The target is the protein component of bacterial ribonuclease P, the enzyme that trims the 5′ leader from precursor tRNAs. The binder is an 86-residue minibinder. Every structure described here is modelled, and every effect on binding is evaluated by computer rather than measured.

Target sequence: MAEQEHRLVTGIFLLSDNAYTKADRLRKRSEFVQVSQQGRKVQNRYFIACYCPGQNSASRIGITVTKRVGKAVTRNRIKRIVREHFRLNRKCTQPYLDINVIAKKEAVDLTSEEMFHSLNGLFEKIKRACCH

Starting binder sequence: QFVYDLSGFSAEERRALEELDESDEDANDLTDEELERRYGPQLLRYYKEFLAREKAQGNDAAGWDLETFLAFFIMLLEDEEARRRQ

Computed backbone of the complex, before any changes:
């Protein structure tokens, strides 16, 4: 699937290849359960990714940070950084995936740059597992 | 298609898991006996079943220590509760 044309007439916003939108998220419980319980899993020191083939023509992401990881401010910071990483690094390559990224406690003290590095490694593991 | 049966947790077990979720304690430091005593038998059972299933699927089960499993499993429990309240 090629990149979608994202620019429309003036006054229509939020449609770009890099925008994080409602369509980028896992939203339904059945989709979340399918990815989390039935999907394949990879991990590194800071994150777990659960993934399965997507039902759309683009990859989608869910982001999970439980209370065990930290306080709400910390959890929301981690979620924001993971969303930004997904937004900047999504690809129109096959297969498209539904992915749930789960933060471990060790992610709390990472800088944004360190977190991006860790996420790059995580998604590379997915790519290797999917594309063999 | 397998789905964890979260309804099998008693109210006491669910309260204990909520306490575990908010705890700073490293779960990898707990023995199987301590886990069962504090959190009930279902948590350890699901952990063992999870490891067996991952191994049967050819996945790396060795990288799933208890803390990593809890990050995965508690997420399922919290999400289920939030969606039921909607």
């Amino acid at each position: 699937m090629a990149e979608q044309e994202h620019r429309l007439v003036t006054g229509i916003f939020l449609l770009s290849d890099n925008a994080y939108t409602k369509a980028d998220r896992l939203r339904k419980r059945s989709e979340f359960v399918q990815v989390s319980q039935q999907g394949r899993k990879v991990q590194n020191r800071y994150f777990i990714a659960c993934y399965c083939p997507g039902q759309n023509s683009a990859s989608r992401i869910g982001i999970t940070v439980t209370k065990r990881v930290g306080k709400a401010v910390t959890r929301n910071r981690i979620k924001r950084i993971v969303r930004e990483h997904f937004r900047l690094n999504r690809k129109c390559t096959q297969p498209y995936l539904d992915i749930n990224v789960i933060a471990k406690k060790e992610a709390v003290d990472l800088t944004s740059e360190e977190m991006f590095h860790s996420l790059n490694g995580l998604f590379e593991k997915i790519k290797r597992a999917c594309c063999h | 298609q397998f789905v964890y049966d979260l309804s099998g947790f008693s109210a006491e077990e669910r309260r204990a898991l909520e306490e575990l979720d908010e705890s700073d304690e490293d779960a990898n430091d707990l023995t199987d006996e301590e886990l069962e005593r504090r959190y009930g038998p279902q948590l350890l059972r699901y952990y063992k079943e999870f490891l067996a299933r991952e191994k049967a699927q050819g996945n790396d089960a060795a990288g799933w220590d208890l803390e990593t499993f809890l990050a995965f499993f508690i997420m399922l429990l919290e999400d289920e509760e939030a969606r039921r309240r909607q």

The site on the target spans both helices and strands. A helical stretch presents Arg29, Phe32, Val33, Ser36, Gln37 and Gln38, while the strands contribute Lys41, Gln43, Ile48, Cys50, Thr64 and Ile102. Thr66, Lys67, Arg68, Lys104 and Lys105 form a strongly basic flank. The starting binder lays its fourth helix across this surface, with its N-terminus beside target Gln37 and the end of its first helix against target Lys67 and Arg68. Each candidate is built on the baseline, meaning the best design up to that point, and is compared with it.

For the first candidate, E67D, the predicted change in binding is a decrease. Binder Glu67, in the fourth helix, forms a salt bridge with target Arg68. The shorter aspartate keeps this bridge and adds one to Lys105, but binder Leu20 and Asp21 each lose a hydrogen bond to Arg68, and binder Thr68 no longer rests on target Lys104. The same charge on a shorter arm may shift the surrounding network at a cost that the extra bridge does not repay.

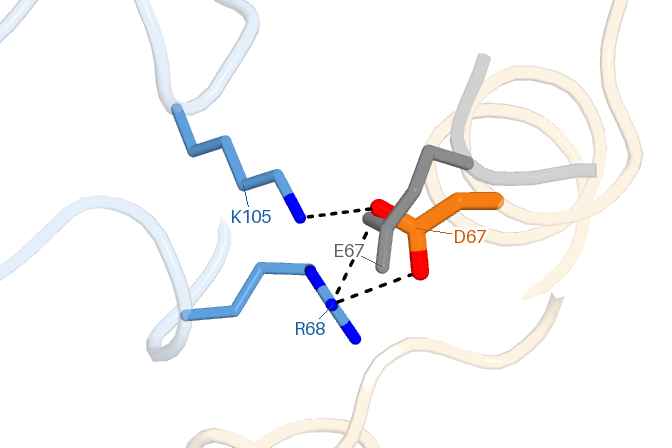
E67D beside target Arg68 and Lys105, with the old side chain in gray, the new one in orange and target residues in blue. Throughout, dashed lines are the polar contacts of just the one model drawn; the text counts only contacts that most of the models share.

Predicted binding by the I74V variant trails far behind that of the baseline. Binder Ile74, also in the fourth helix, packs against target Thr66. Valine is similarly branched but one carbon smaller, and the variant yields no reliable model of the complex. The position may need a side chain long enough to reach Thr66, although that contact alone hardly accounts for so large an effect.

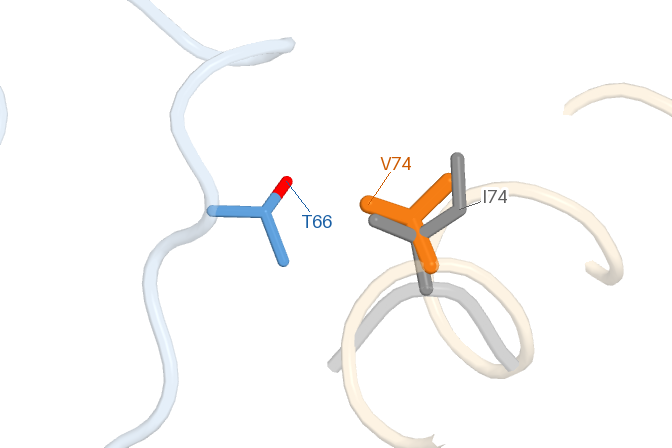
I74V shown with target Thr66.

With F50G in place, predicted binding falls steeply. Binder Phe50, in the third helix, lies against target Lys41, whose long aliphatic stem suits an aromatic partner. Glycine removes the ring and also favors helices poorly. The variant cannot be placed on the target with confidence, which could reflect the lost contact, a less stable binder, or both.

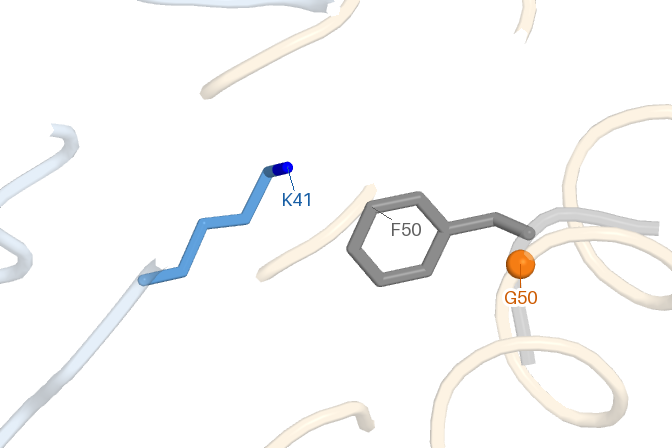
F50G near target Lys41, with the variant superimposed on the baseline pose.

For L20A+A27L, the prediction is reduced binding. Binder Leu20, in the first helix, hydrogen-bonds to target Arg68 through its backbone, and Ala27, in the following loop, only grazes that arginine. Neither replacement holds a steady contact with the target, though binder Asp21 now packs on Arg68. Since alanine retains the same backbone atoms, the lost bond suggests a local shift, which cannot be assigned to either mutation alone.

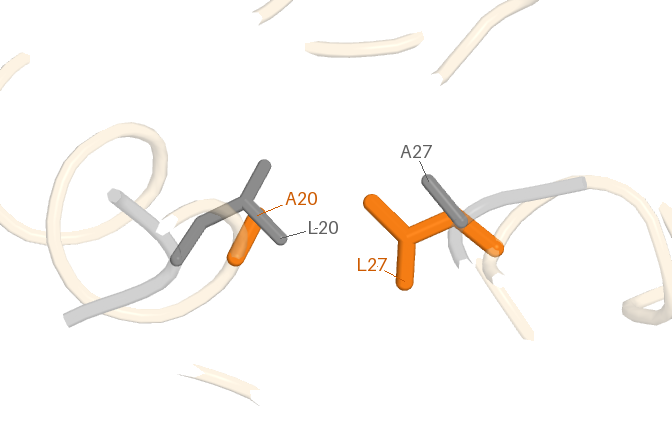
L20A+A27L with the earlier binder superimposed on the new pose, where no target residue is near enough to be drawn.

The computed effect of F2L is an increase in binding. Binder Phe2, in the N-terminal loop, makes only glancing contact with target Gln37. Leucine packs against that glutamine, and the backbone of binder Gln1 gains a hydrogen bond to target Gln38. A smaller, more flexible hydrophobic side chain appears to let the terminus settle closer to the target helix. F2L is carried into the baseline.

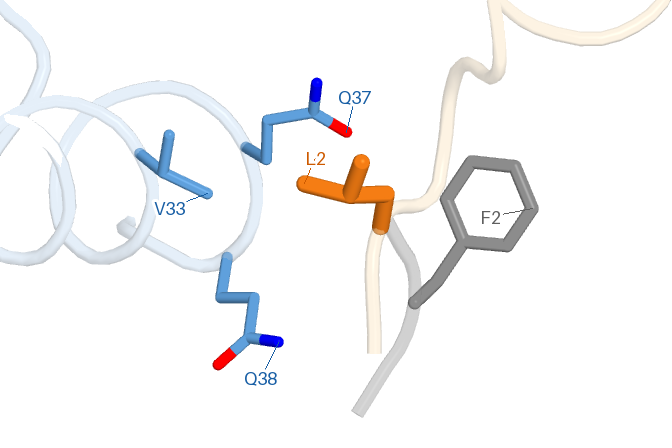
F2L shown with target Val33, Gln37 and Gln38.

The A27E variant is predicted to bind far less well than the baseline. A glutamate might seem a natural partner for target Arg68, which binder Ala27 just brushes, yet no dependable pose emerges. The binder loop is already rich in acidic residues, and a larger side chain may disturb its shape. Crowding would also fit the earlier result involving leucine here, but the contacts do not establish a cause.

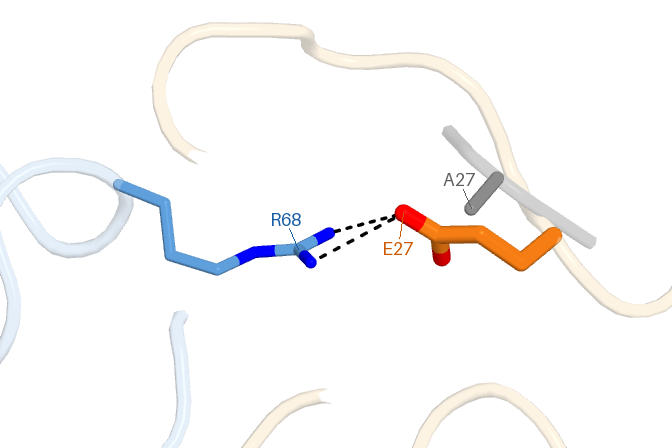
A27E shown with target Arg68.

Once L76Y is introduced, modelled binding drops sharply. Binder Leu76, in the fourth helix, packs against target Ser36 and Gln37. Tyrosine puts a longer, rigid ring where leucine already meets the target helix, and the complex is no longer modelled with confidence. Lack of room is a plausible explanation.

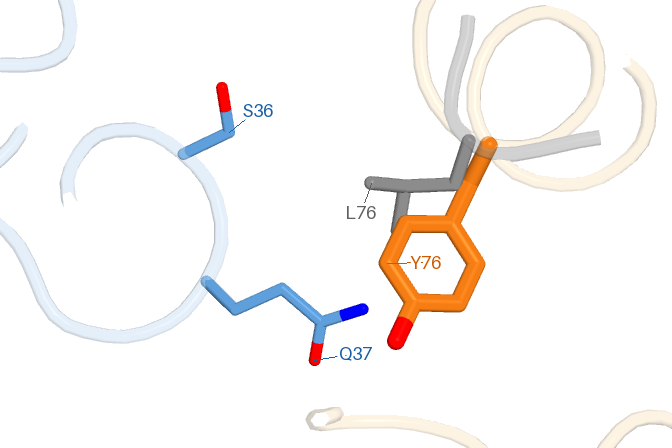
L76Y near target Ser36 and Gln37, with the variant overlaid on the baseline pose.

The prediction for E25Y+T68S is greatly reduced binding. The backbone of binder Glu25, a loop residue, hydrogen-bonds to target Arg68, whereas tyrosine merely skims Arg68 and Lys105. In the fourth helix, binder Thr68 packs on target Ile48 and Lys104, and serine exchanges this for a hydrogen bond to Gln43. The binder also gains contacts with target Lys41 and Val42. These apparently fail to offset the lost bond, negative charge and packing, though the share of each mutation is unresolved.

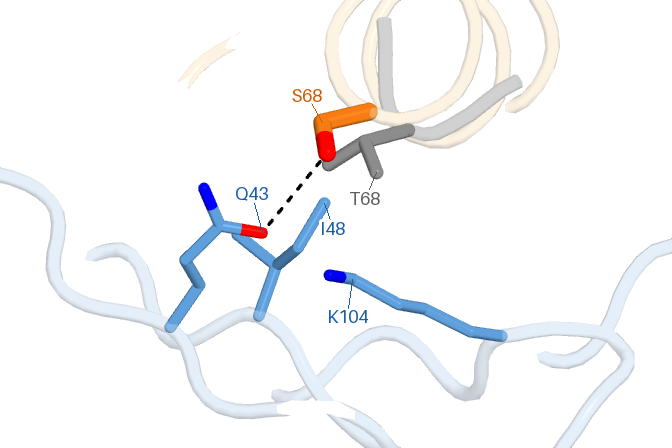
The T68S mutation of this pair, shown with target Gln43, Ile48 and Lys104.

For E25V+F72N, the expected change in binding is a large decrease. Valine removes the charge of binder Glu25 beside target Arg68. Asparagine replaces binder Phe72, whose ring extends from the fourth helix onto target Lys41 and Cys50, with a small polar group ill suited to covering that strand surface. No trustworthy pose is obtained, and either mutation could be responsible.

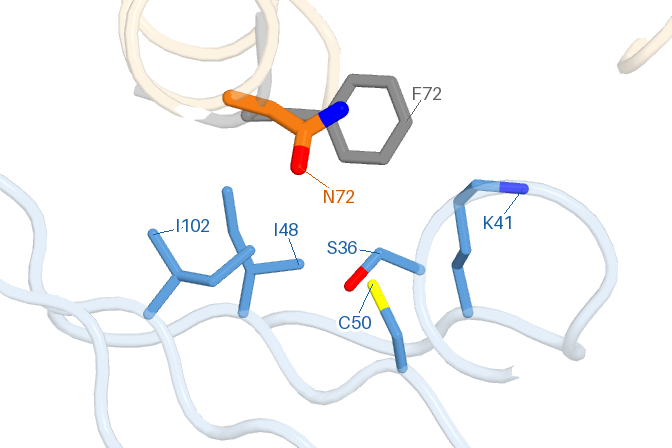
The F72N mutation of this pair, overlaid on the baseline pose among target Ser36, Lys41, Ile48, Cys50 and Ile102.

Predicted binding by the D79E variant resembles that of the baseline. Binder Asp79, late in the fourth helix, forms a salt bridge with target Arg29. Glutamate preserves the bridge, and its longer chain also packs on Val33. The position evidently has room for an extra methylene, but the added contact brings no clear advantage and the mutation is not retained.

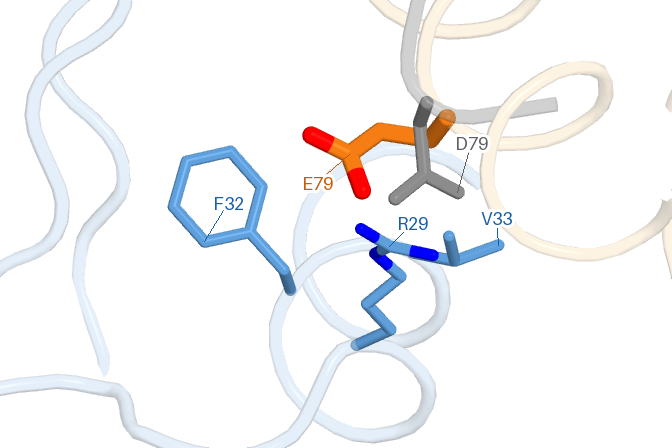
D79E shown with target Arg29, Phe32 and Val33.

With E78Q in place, predicted binding rises. Binder Glu78, in the fourth helix, has no persistent target contact, and glutamine only lightly touches target Thr66. Elsewhere, binder Asp21 gains a hydrogen bond to Thr66 and binder Thr68 gains one to target Lys104. The salt bridge from binder Glu54 to target Lys41 is lost, as is some packing on target Ser36 and Gln37. The benefit seems indirect, perhaps because removing an unpaired charge eases repulsion within the acidic binder. E78Q joins F2L in the baseline.

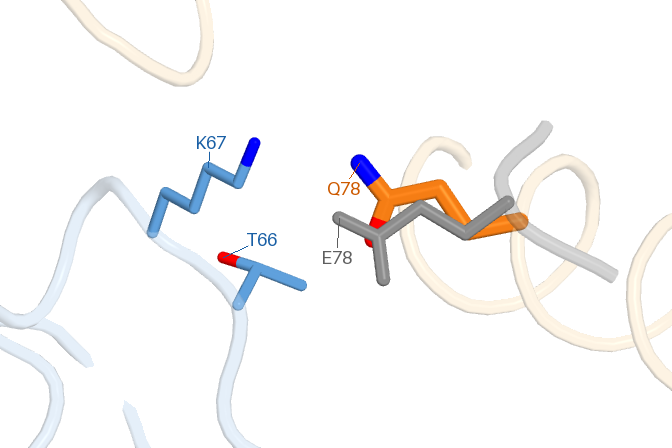
E78Q shown with target Thr66 and Lys67.

Taken alone, T68S is predicted to reduce binding. In the current baseline, binder Thr68 packs on target Gln43, Ile48 and Lys104 and hydrogen-bonds to Lys104. Serine keeps the hydrogen bond but none of the packing. Binder Leu76 regains contact with target Gln37, while binder Asp21 loses its bond to the backbone of target Lys67. The comparison points to the threonine methyl group as a useful part of the interface, in keeping with the earlier pair containing T68S.

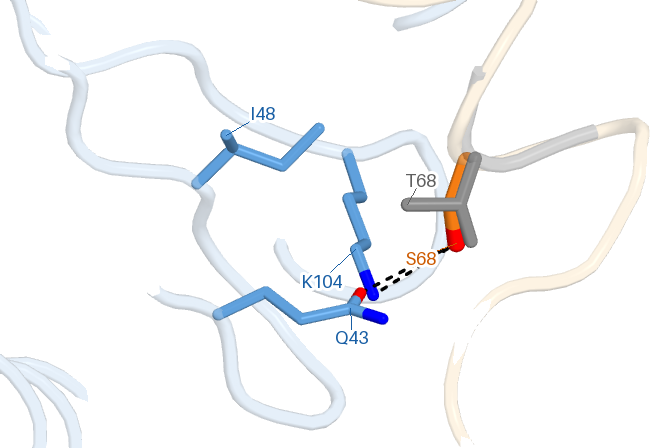
T68S shown with target Gln43, Ile48 and Lys104.

The computed effect of D21Y+D26W is a severe decrease in binding. Binder Asp21, in the first helix, hydrogen-bonds to target Thr66 and to the backbone of Lys67 and Arg68. Binder Asp26, in the adjacent loop, sits just within reach of target Arg68 and Lys105. Two bulky aromatics thus replace two negative charges facing the basic flank, and no credible pose results. Tyrosine is unlikely to reproduce the compact bonding of Asp21, but the pair does not isolate that effect.

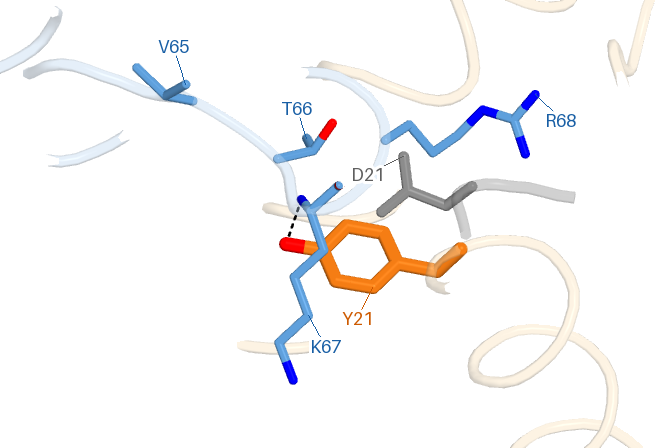
The D21Y mutation of this pair, shown with target Val65, Thr66, Lys67 and Arg68.

Modelled binding by the E54I+L76F variant falls well short of the baseline. Binder Glu54, in the third helix, is now only marginally in contact with target Lys41, and isoleucine ends any prospect of a salt bridge. Phenylalanine replaces binder Leu76 against target Ser36. The placement of the variant is uncertain. The result agrees with L76Y in suggesting that a ring fits poorly here, although E54I may contribute.

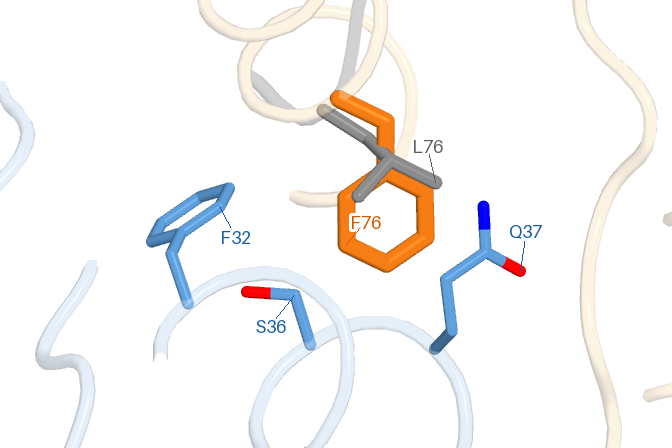
The L76F mutation of this pair, overlaid on the baseline pose near target Phe32, Ser36 and Gln37.

With V3P in place, predicted binding declines. Binder Val3, in the N-terminal loop, packs on target Gln37 and Gln38 and makes a backbone hydrogen bond to Gln37. Proline retains only the packing on Gln37, and the backbone bonds of binder Gln1 and Tyr4 to these glutamines also disappear. Further away, the bridge to target Lys41 returns and contacts around Lys67 and Arg68 rearrange. Proline lacks an amide hydrogen and restricts the backbone, which probably spoils the fit of the whole terminus.

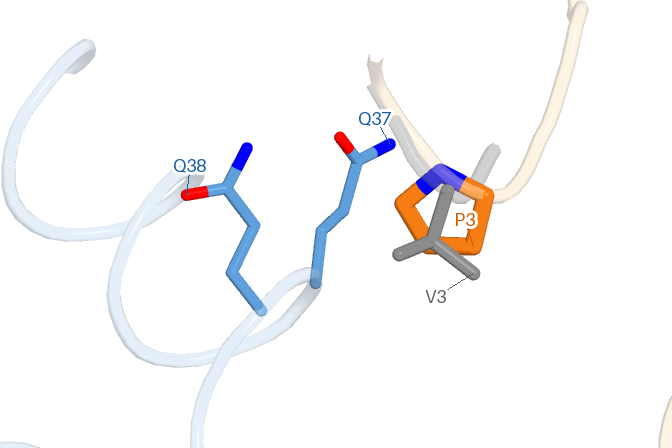
V3P shown with target Gln37 and Gln38.

For G63E+D79L, the prediction is enhanced binding. Binder Gly63, in the loop before the fourth helix, makes a backbone hydrogen bond to target Gln43, and glutamate preserves it. Binder Asp79 rests on target Phe32 in this baseline, while leucine covers both Phe32 and Val33. Binder Glu54 recovers its bridge to target Lys41 and binder Ile74 its packing on target Thr66, although some packing on target Gln43, Arg68 and Ile102 is lost. Leucine plausibly suits the nonpolar patch and glutamate the basic target, but neither can be credited separately. Both enter the baseline.

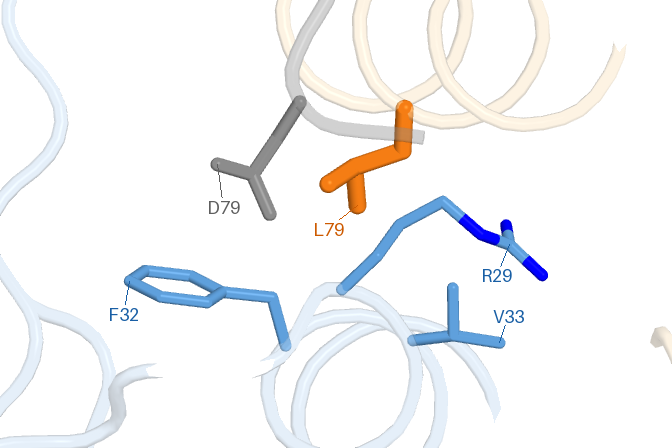
The D79L mutation of this pair, shown with target Arg29, Phe32 and Val33.

The predicted change in binding for I74F is negligible. Phenylalanine maintains the packing of binder Ile74 on target Thr66 and extends to Arg68. Binder Glu80 gains a salt bridge to target Arg29, while binder Ser23 loses its backbone bond to Arg68 and Ala82 its contact with Arg29. These changes appear to balance, and isoleucine is kept. Together with I74V, the result suggests that this position tolerates a larger side chain better than a smaller one.

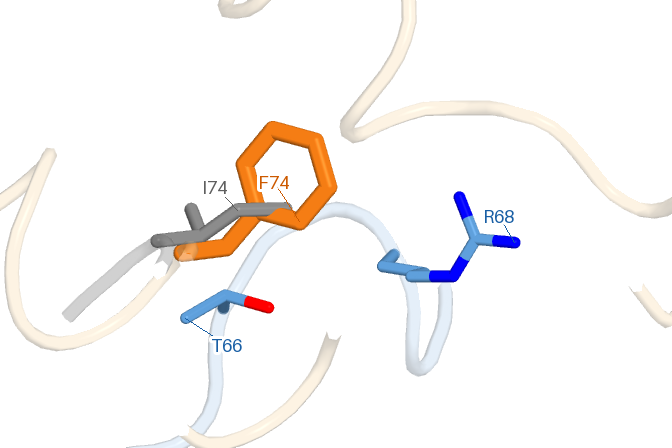
I74F shown with target Thr66 and Arg68.

The best design overall carries F2L+G63E+E78Q+D79L. Its interface is modelled with confidence, and it is predicted to bind far better than the starting design.

Final binder sequence: QLVYDLSGFSAEERRALEELDESDEDANDLTDEELERRYGPQLLRYYKEFLAREKAQGNDAAEWDLETFLAFFIMLLQLEEARRRQ

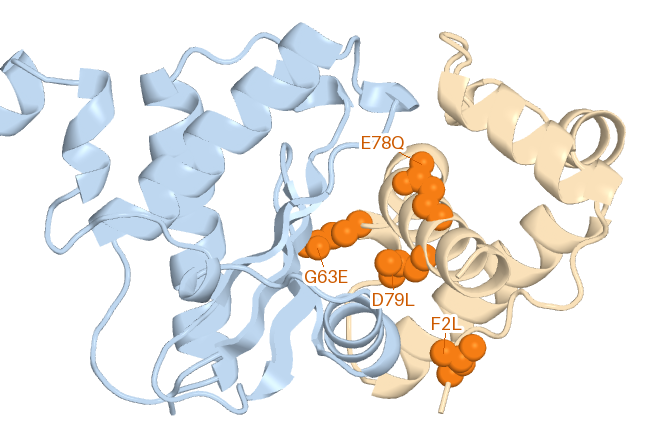
The whole final complex, with the target in pale blue, the binder in pale orange and the side chains that differ from the start as orange spheres.

The predictions favor a binder whose fourth helix covers the target with well-sized, largely hydrophobic side chains: Thr68 on target Ile48 and Lys104, Ile74 or a phenylalanine on Thr66, and Leu76 beside Gln37. Binder Phe72 on the strands and Leu79 on target Phe32 and Val33 fit this pattern, though both were changed only in pairs. Around that core, the favored binder offers Phe50 and Glu54 to target Lys41, and Asp21, Glu67 and the backbone around positions 20 to 25 to the basic flank. Leucine at binder position 2, an N-terminal backbone free to bond with target Gln37 and Gln38, and neutral glutamine at binder position 78 are also preferred. The predictions argue against shortening binder residues 50, 67, 68 or 74, enlarging Ala27, and placing a ring at 76 or proline at 3. They also disfavor the paired mutations that remove acidic residues facing target Arg68.